Student: The target is a putative Fis-like DNA-binding protein from Gammaproteobacteria: MGAPTPTDIAEPFSLRQAVERSMAVYLSDIDEEDENLVANLYDLVMSEIEPPLIQAVLDHNAGNQSRTSTMLGLNRGTLRKKIRQYGLRV

The starting nanobody, numbered sequentially, is: QVQLVESGGGLVQAGGSLRLSCAASGITSPILYMAWYRQDPGKQRALVARIFAFGSTDYDDSVKGRFTISRDNAKNTVHLQMNSLKPEDTAVYYCNAVAAGDFAEYWGQGTQVTVSS

Tutor: Every structure and binding outcome here is computed rather than measured.

Student: What does Pro30Leu, in the binder's CDR1, do to affinity?

Tutor: It leaves predicted affinity about unchanged. Proline rests against target Asn40 and Leu44, and leucine also reaches Leu37. However, the pose shifts and binder Arg50 stops packing against target Tyr86, perhaps cancelling the gain. The starting design remains the incumbent.

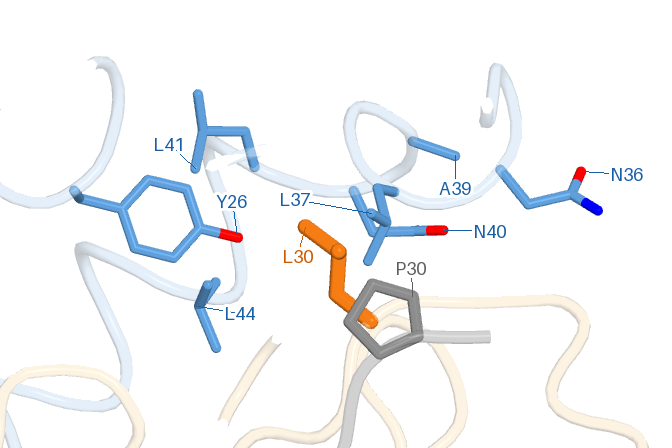
Pro30Leu near target Leu37, Asn40 and Leu44, with the old side chain gray, the new one orange and target residues blue. Throughout, dashed lines are the polar contacts of just the one model drawn; the text counts only contacts that most of the models share.

Student: Claim: Phe52Trp, in CDR2, binds better than the incumbent. Agree or disagree?

Tutor: Disagree; it is predicted to be about equal. Phenylalanine lies against target Ser47, Glu48 and Pro51, while the larger tryptophan meets Pro51 and Tyr86. The binder shifts, gaining contact with target Leu44 but losing hydrogen bonds to Gln85 and Glu48. Phe52 stays.

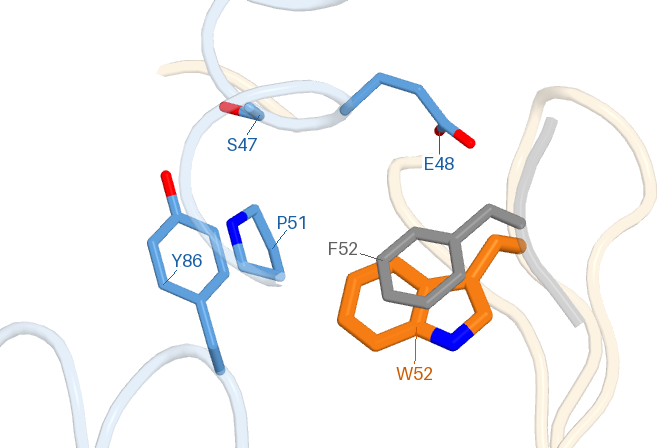
Phe52Trp with target Ser47, Glu48, Pro51 and Tyr86.

Student: Does Phe52Arg raise, lower or preserve binding?

Tutor: It lowers predicted binding, and no reliable pose emerges. Arginine might seem a partner for target Glu48, but a long, charged chain may suit the neighboring Pro51 poorly. We keep the incumbent.

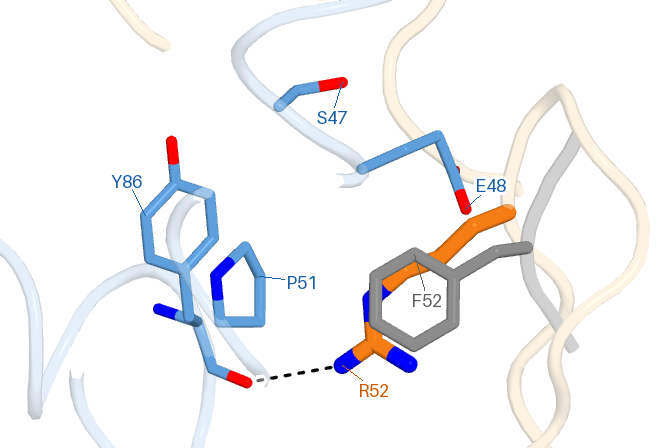
Phe52Arg beside target Ser47, Glu48, Pro51 and Tyr86.

Student: Does Gly101Leu, in CDR3, gain or lose affinity?

Tutor: It loses predicted affinity and is dropped. Glycine only grazes target Asp43, and the variant cannot be placed confidently. A bulky hydrophobic group may fit badly beside that acid, or restrict the loop.

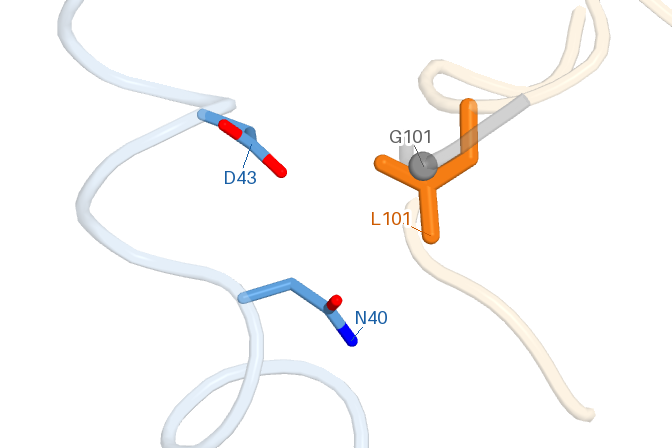
Gly101Leu near target Asn40 and Asp43.

Student: Is binding lost with Asp58Glu in CDR2 plus Ala104Pro in CDR3?

Tutor: Yes, predicted binding declines, and the pose becomes uncertain. Neither original residue touches the target consistently, so contacts offer no explanation. Proline could distort the loop, but the two effects cannot be separated. Neither is kept.

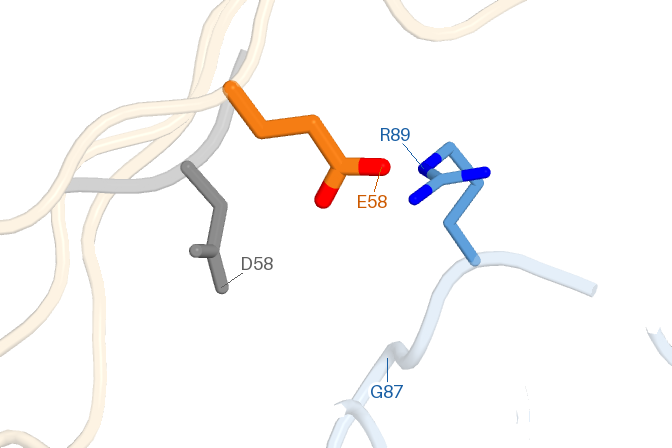
Asp58Glu near target Gly87 and Arg89.

Student: Is Phe54Ile in CDR2, with Ala100Gln in CDR3, harmful or helpful?

Tutor: Neither, by prediction. Isoleucine retains phenylalanine's contacts with target Tyr26, Leu44, Val45 and Glu48, and the binder backbone gains hydrogen bonds to Glu48. Glutamine packs against target Asp43 and Leu44, where alanine only brushes Asn40 and Asp43. The shifted pose gives up contacts at target Gln85 and Tyr86, so the incumbent stands.

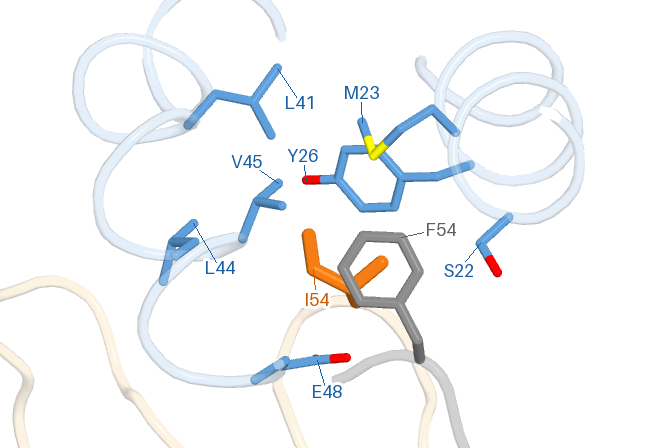
Phe54Ile among target Tyr26, Leu44, Val45 and Glu48.

Student: Tell me what Phe52Gly with Gly101Ser does to affinity.

Tutor: It raises predicted affinity, making this design the incumbent. Gly52 scarcely reaches target Glu48, and Ser101 has no consistent contact. Binder Arg50 now packs against target Pro51 instead of Tyr86, possibly using room the ring vacates. Neither substitution can be credited alone.

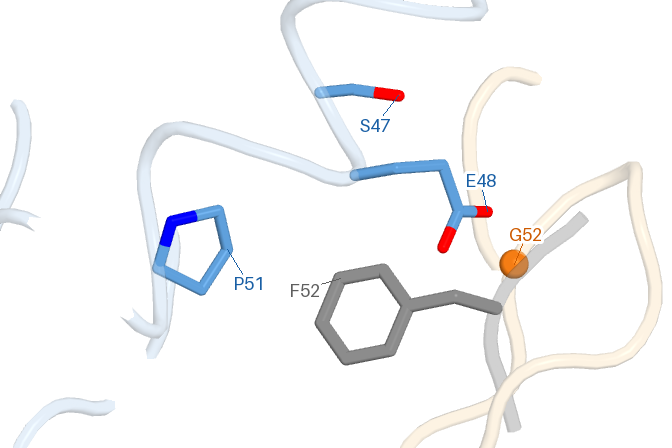
Phe52Gly beside target Ser47, Glu48 and Pro51.

Student: Claim: Ser56Lys in CDR2 with Glu105Asn in CDR3 beats the incumbent. Agree?

Tutor: Disagree; it is predicted to bind far worse, with no dependable pose. In the incumbent, Ser56 hydrogen-bonds to target Glu48, while Glu105 forms a salt bridge with target Arg84 and a hydrogen bond with Gln85. Lysine may be too long for the first role, and asparagine lacks the charge for the bridge. Either could be responsible, and both are discarded.

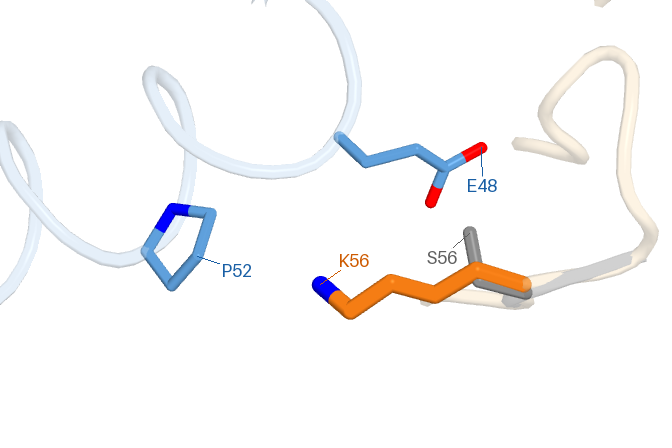
Ser56Lys laid onto the incumbent's pose, near target Glu48 and Pro52.

Student: Indicate whether Gly52Trp with Phe54Tyr raises, lowers or preserves binding.

Tutor: It lowers predicted binding sharply and leaves the pose unresolved. Tryptophan restores bulk near target Glu48, and tyrosine brings a hydroxyl to the largely hydrophobic patch of Tyr26, Leu44 and Val45. Trp52 is tolerated in the starting design, which casts suspicion on the hydroxyl, but the background differs too. The incumbent holds.

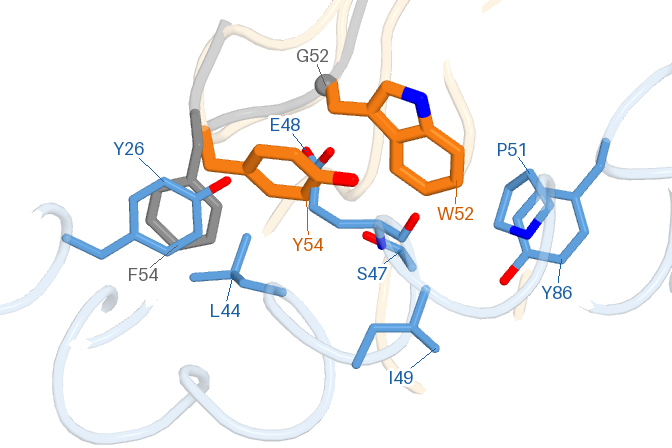
Gly52Trp and Phe54Tyr laid onto the incumbent's pose, near target Tyr26, Leu44, Glu48 and Pro51.

Student: Does the Tyr33Phe variant, in CDR1, gain or lose affinity?

Tutor: It gains predicted affinity and becomes the incumbent. Tyrosine hydrogen-bonds to the backbone of target Gln85 and leans on Tyr86; phenylalanine gives up the bond and packs against both. Burying a hydroxyl means stripping away its water, and this bond may not repay that cost.

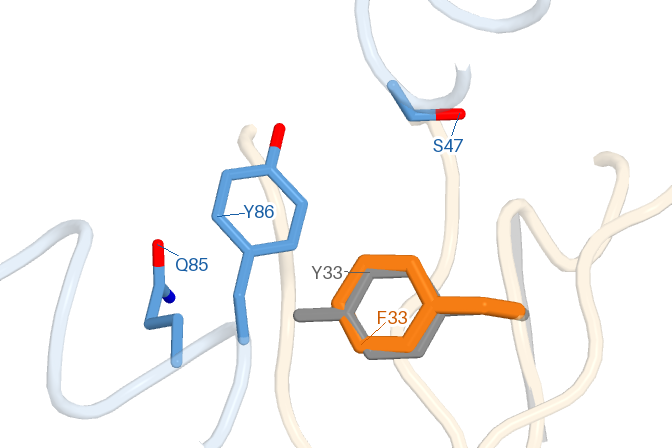
Tyr33Phe with target Ser47, Gln85 and Tyr86.

Student: Is binding lost with Phe54Val?

Tutor: Yes, predicted binding declines steeply, so Phe54 stays. Valine still touches target Tyr26 and Glu48 but misses Leu44. Contacts with target Asn36, Asn40 and Arg89 disappear too. Since isoleucine covers this patch in the earlier paired design, reach may matter more than aromaticity.

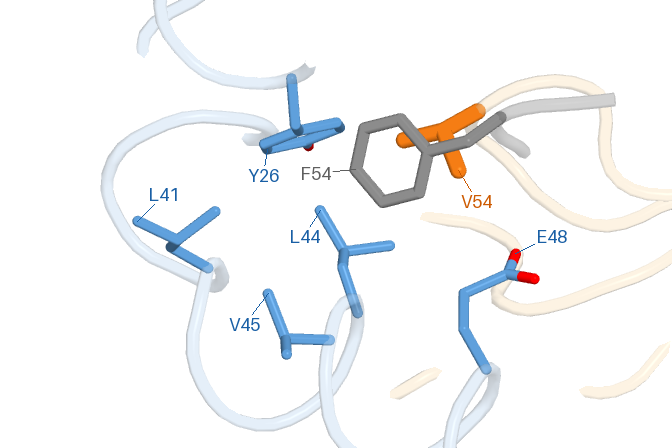
Phe54Val facing target Tyr26, Leu44, Val45 and Glu48.

Student: Is Ala100Leu harmful or helpful?

Tutor: Very harmful, by prediction, so Ala100 stays. Leucine keeps alanine's contact with target Asn40 and adds Asp43. However, binder Leu32 loses target Asp43 and Leu44, and binder Phe33 loses target Gln85. Hydrophobic bulk at this polar spot may displace CDR1; size alone is a doubtful explanation, given the earlier tie involving glutamine.

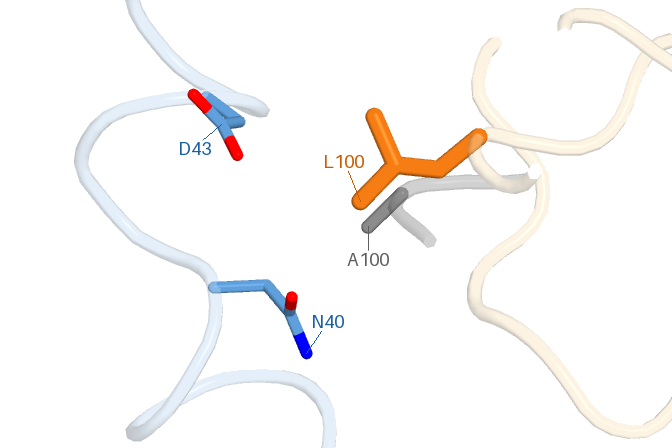
Ala100Leu beside target Asn40 and Asp43.

Student: What does Glu105Asp do to affinity?

Tutor: Predicted affinity is about unchanged. The shorter acid keeps the salt bridge to target Arg84 but no longer reaches Gln85, and binder Phe103 also stops packing against Gln85. This suggests that charge matters more than length here. Glu105 remains.

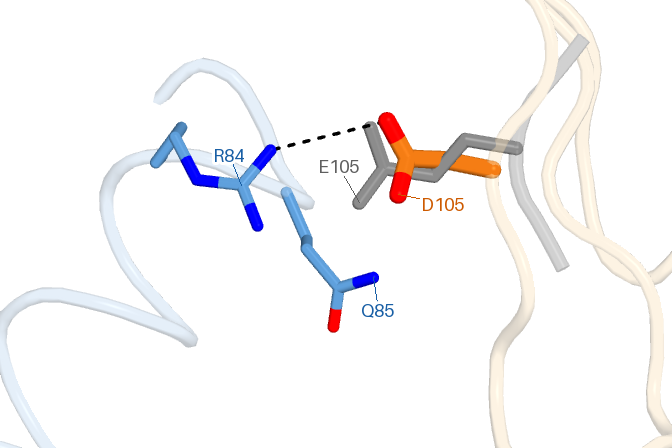
Glu105Asp with target Arg84 and Gln85.

Student: Claim: Leu32Ala, in CDR1, is a better binder than the incumbent. Agree or disagree?

Tutor: Disagree; predicted binding is far worse. Leucine sits against target Asp43, Leu44 and Ser47, whereas alanine hardly reaches the last two. The pose shifts, trading contacts at target Gln85 and Gly87 for others, including Met23. Leu32 appears to seat the binder on this helix, and it stays.

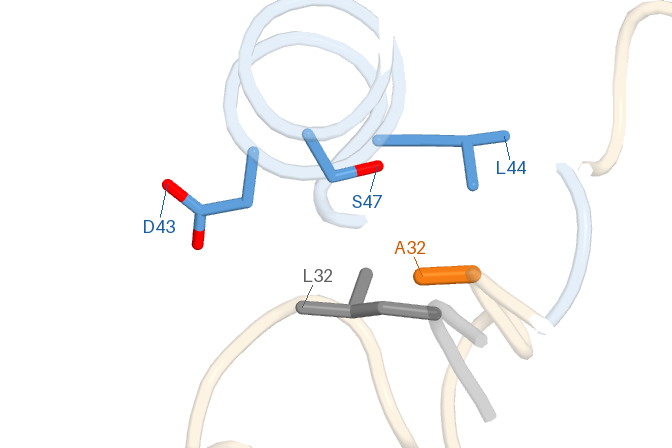
Leu32Ala facing target Asp43, Leu44 and Ser47.

Student: Does Val98Leu, in CDR3, raise, lower or preserve binding?

Tutor: It greatly lowers predicted binding and is rejected. Valine skims target Gln85, and leucine skims Gln85 and Tyr86. The losses lie elsewhere: binder Phe33, Arg50 and Asp58 release target Gln85, Pro51 and Arg89, respectively. The longer side chain may crowd its neighbors.

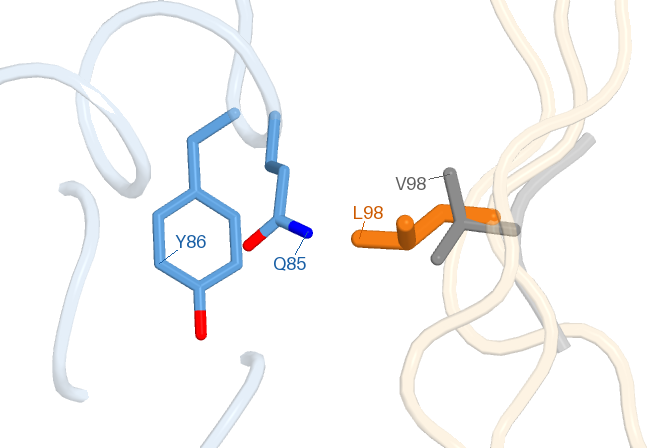
Val98Leu near target Gln85 and Tyr86.

Student: Does Phe103Tyr, in CDR3, gain or lose affinity?

Tutor: It gains predicted affinity and is kept. The ring still packs against target Gln85 and Tyr86, and the backbone still hydrogen-bonds to Gln85. Tyrosine adds a hydrogen bond to Tyr86, which plausibly explains the gain. Unlike at binder position 33, a hydroxyl here seems to repay its cost.

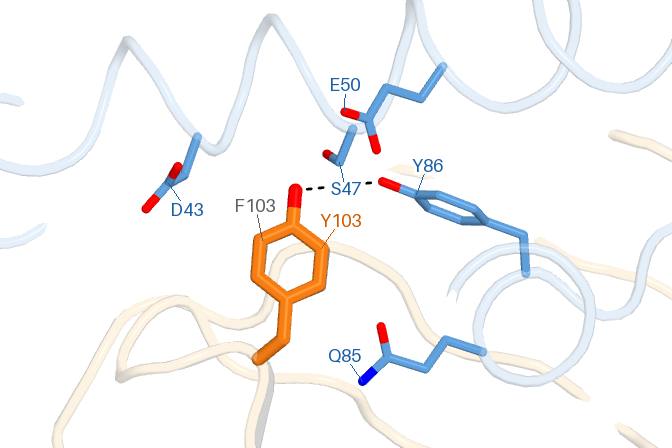
Phe103Tyr with target Ser47, Glu50, Gln85 and Tyr86.

Student: Which design is best overall?

Tutor: The one carrying Tyr33Phe, Phe52Gly, Gly101Ser and Phe103Tyr. It is predicted to bind far better than the start, with moderate confidence in its interface. Its sequence is: QVQLVESGGGLVQAGGSLRLSCAASGITSPILFMAWYRQDPGKQRALVARIGAFGSTDYDDSVKGRFTISRDNAKNTVHLQMNSLKPEDTAVYYCNAVAASDYAEYWGQGTQVTVSS

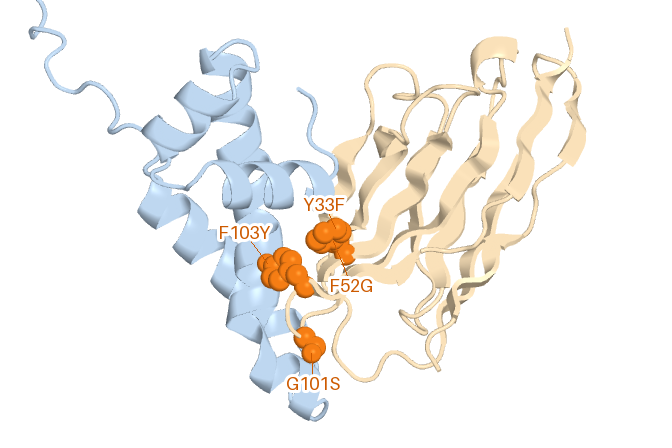
The final complex, with the target pale blue, the binder pale orange and substituted side chains as orange spheres.

Student: What does this target want from a binder?

Tutor: The predictions favor sizable hydrophobic side chains at binder positions 32 and 54, covering target Leu44 and its neighbors. Against target Gln85 and Tyr86, they favor phenylalanine at binder position 33 and tyrosine at 103.

The favored design also has polar partners: an acid at binder position 105 for target Arg84, Asp58 for target Arg89, and Ser56 for target Glu48. Its Arg50 and framework Tyr37 hydrogen-bond to the target backbone at Tyr86 and Gly87. Small residues at binder positions 52 and 101 are favored as a pair.

The predictions argue against trimming binder position 32 to alanine or 54 to valine, against arginine at 52, and against leucine at 98, 100 or 101. Extra contact appears to help only when the surrounding interface stays in place.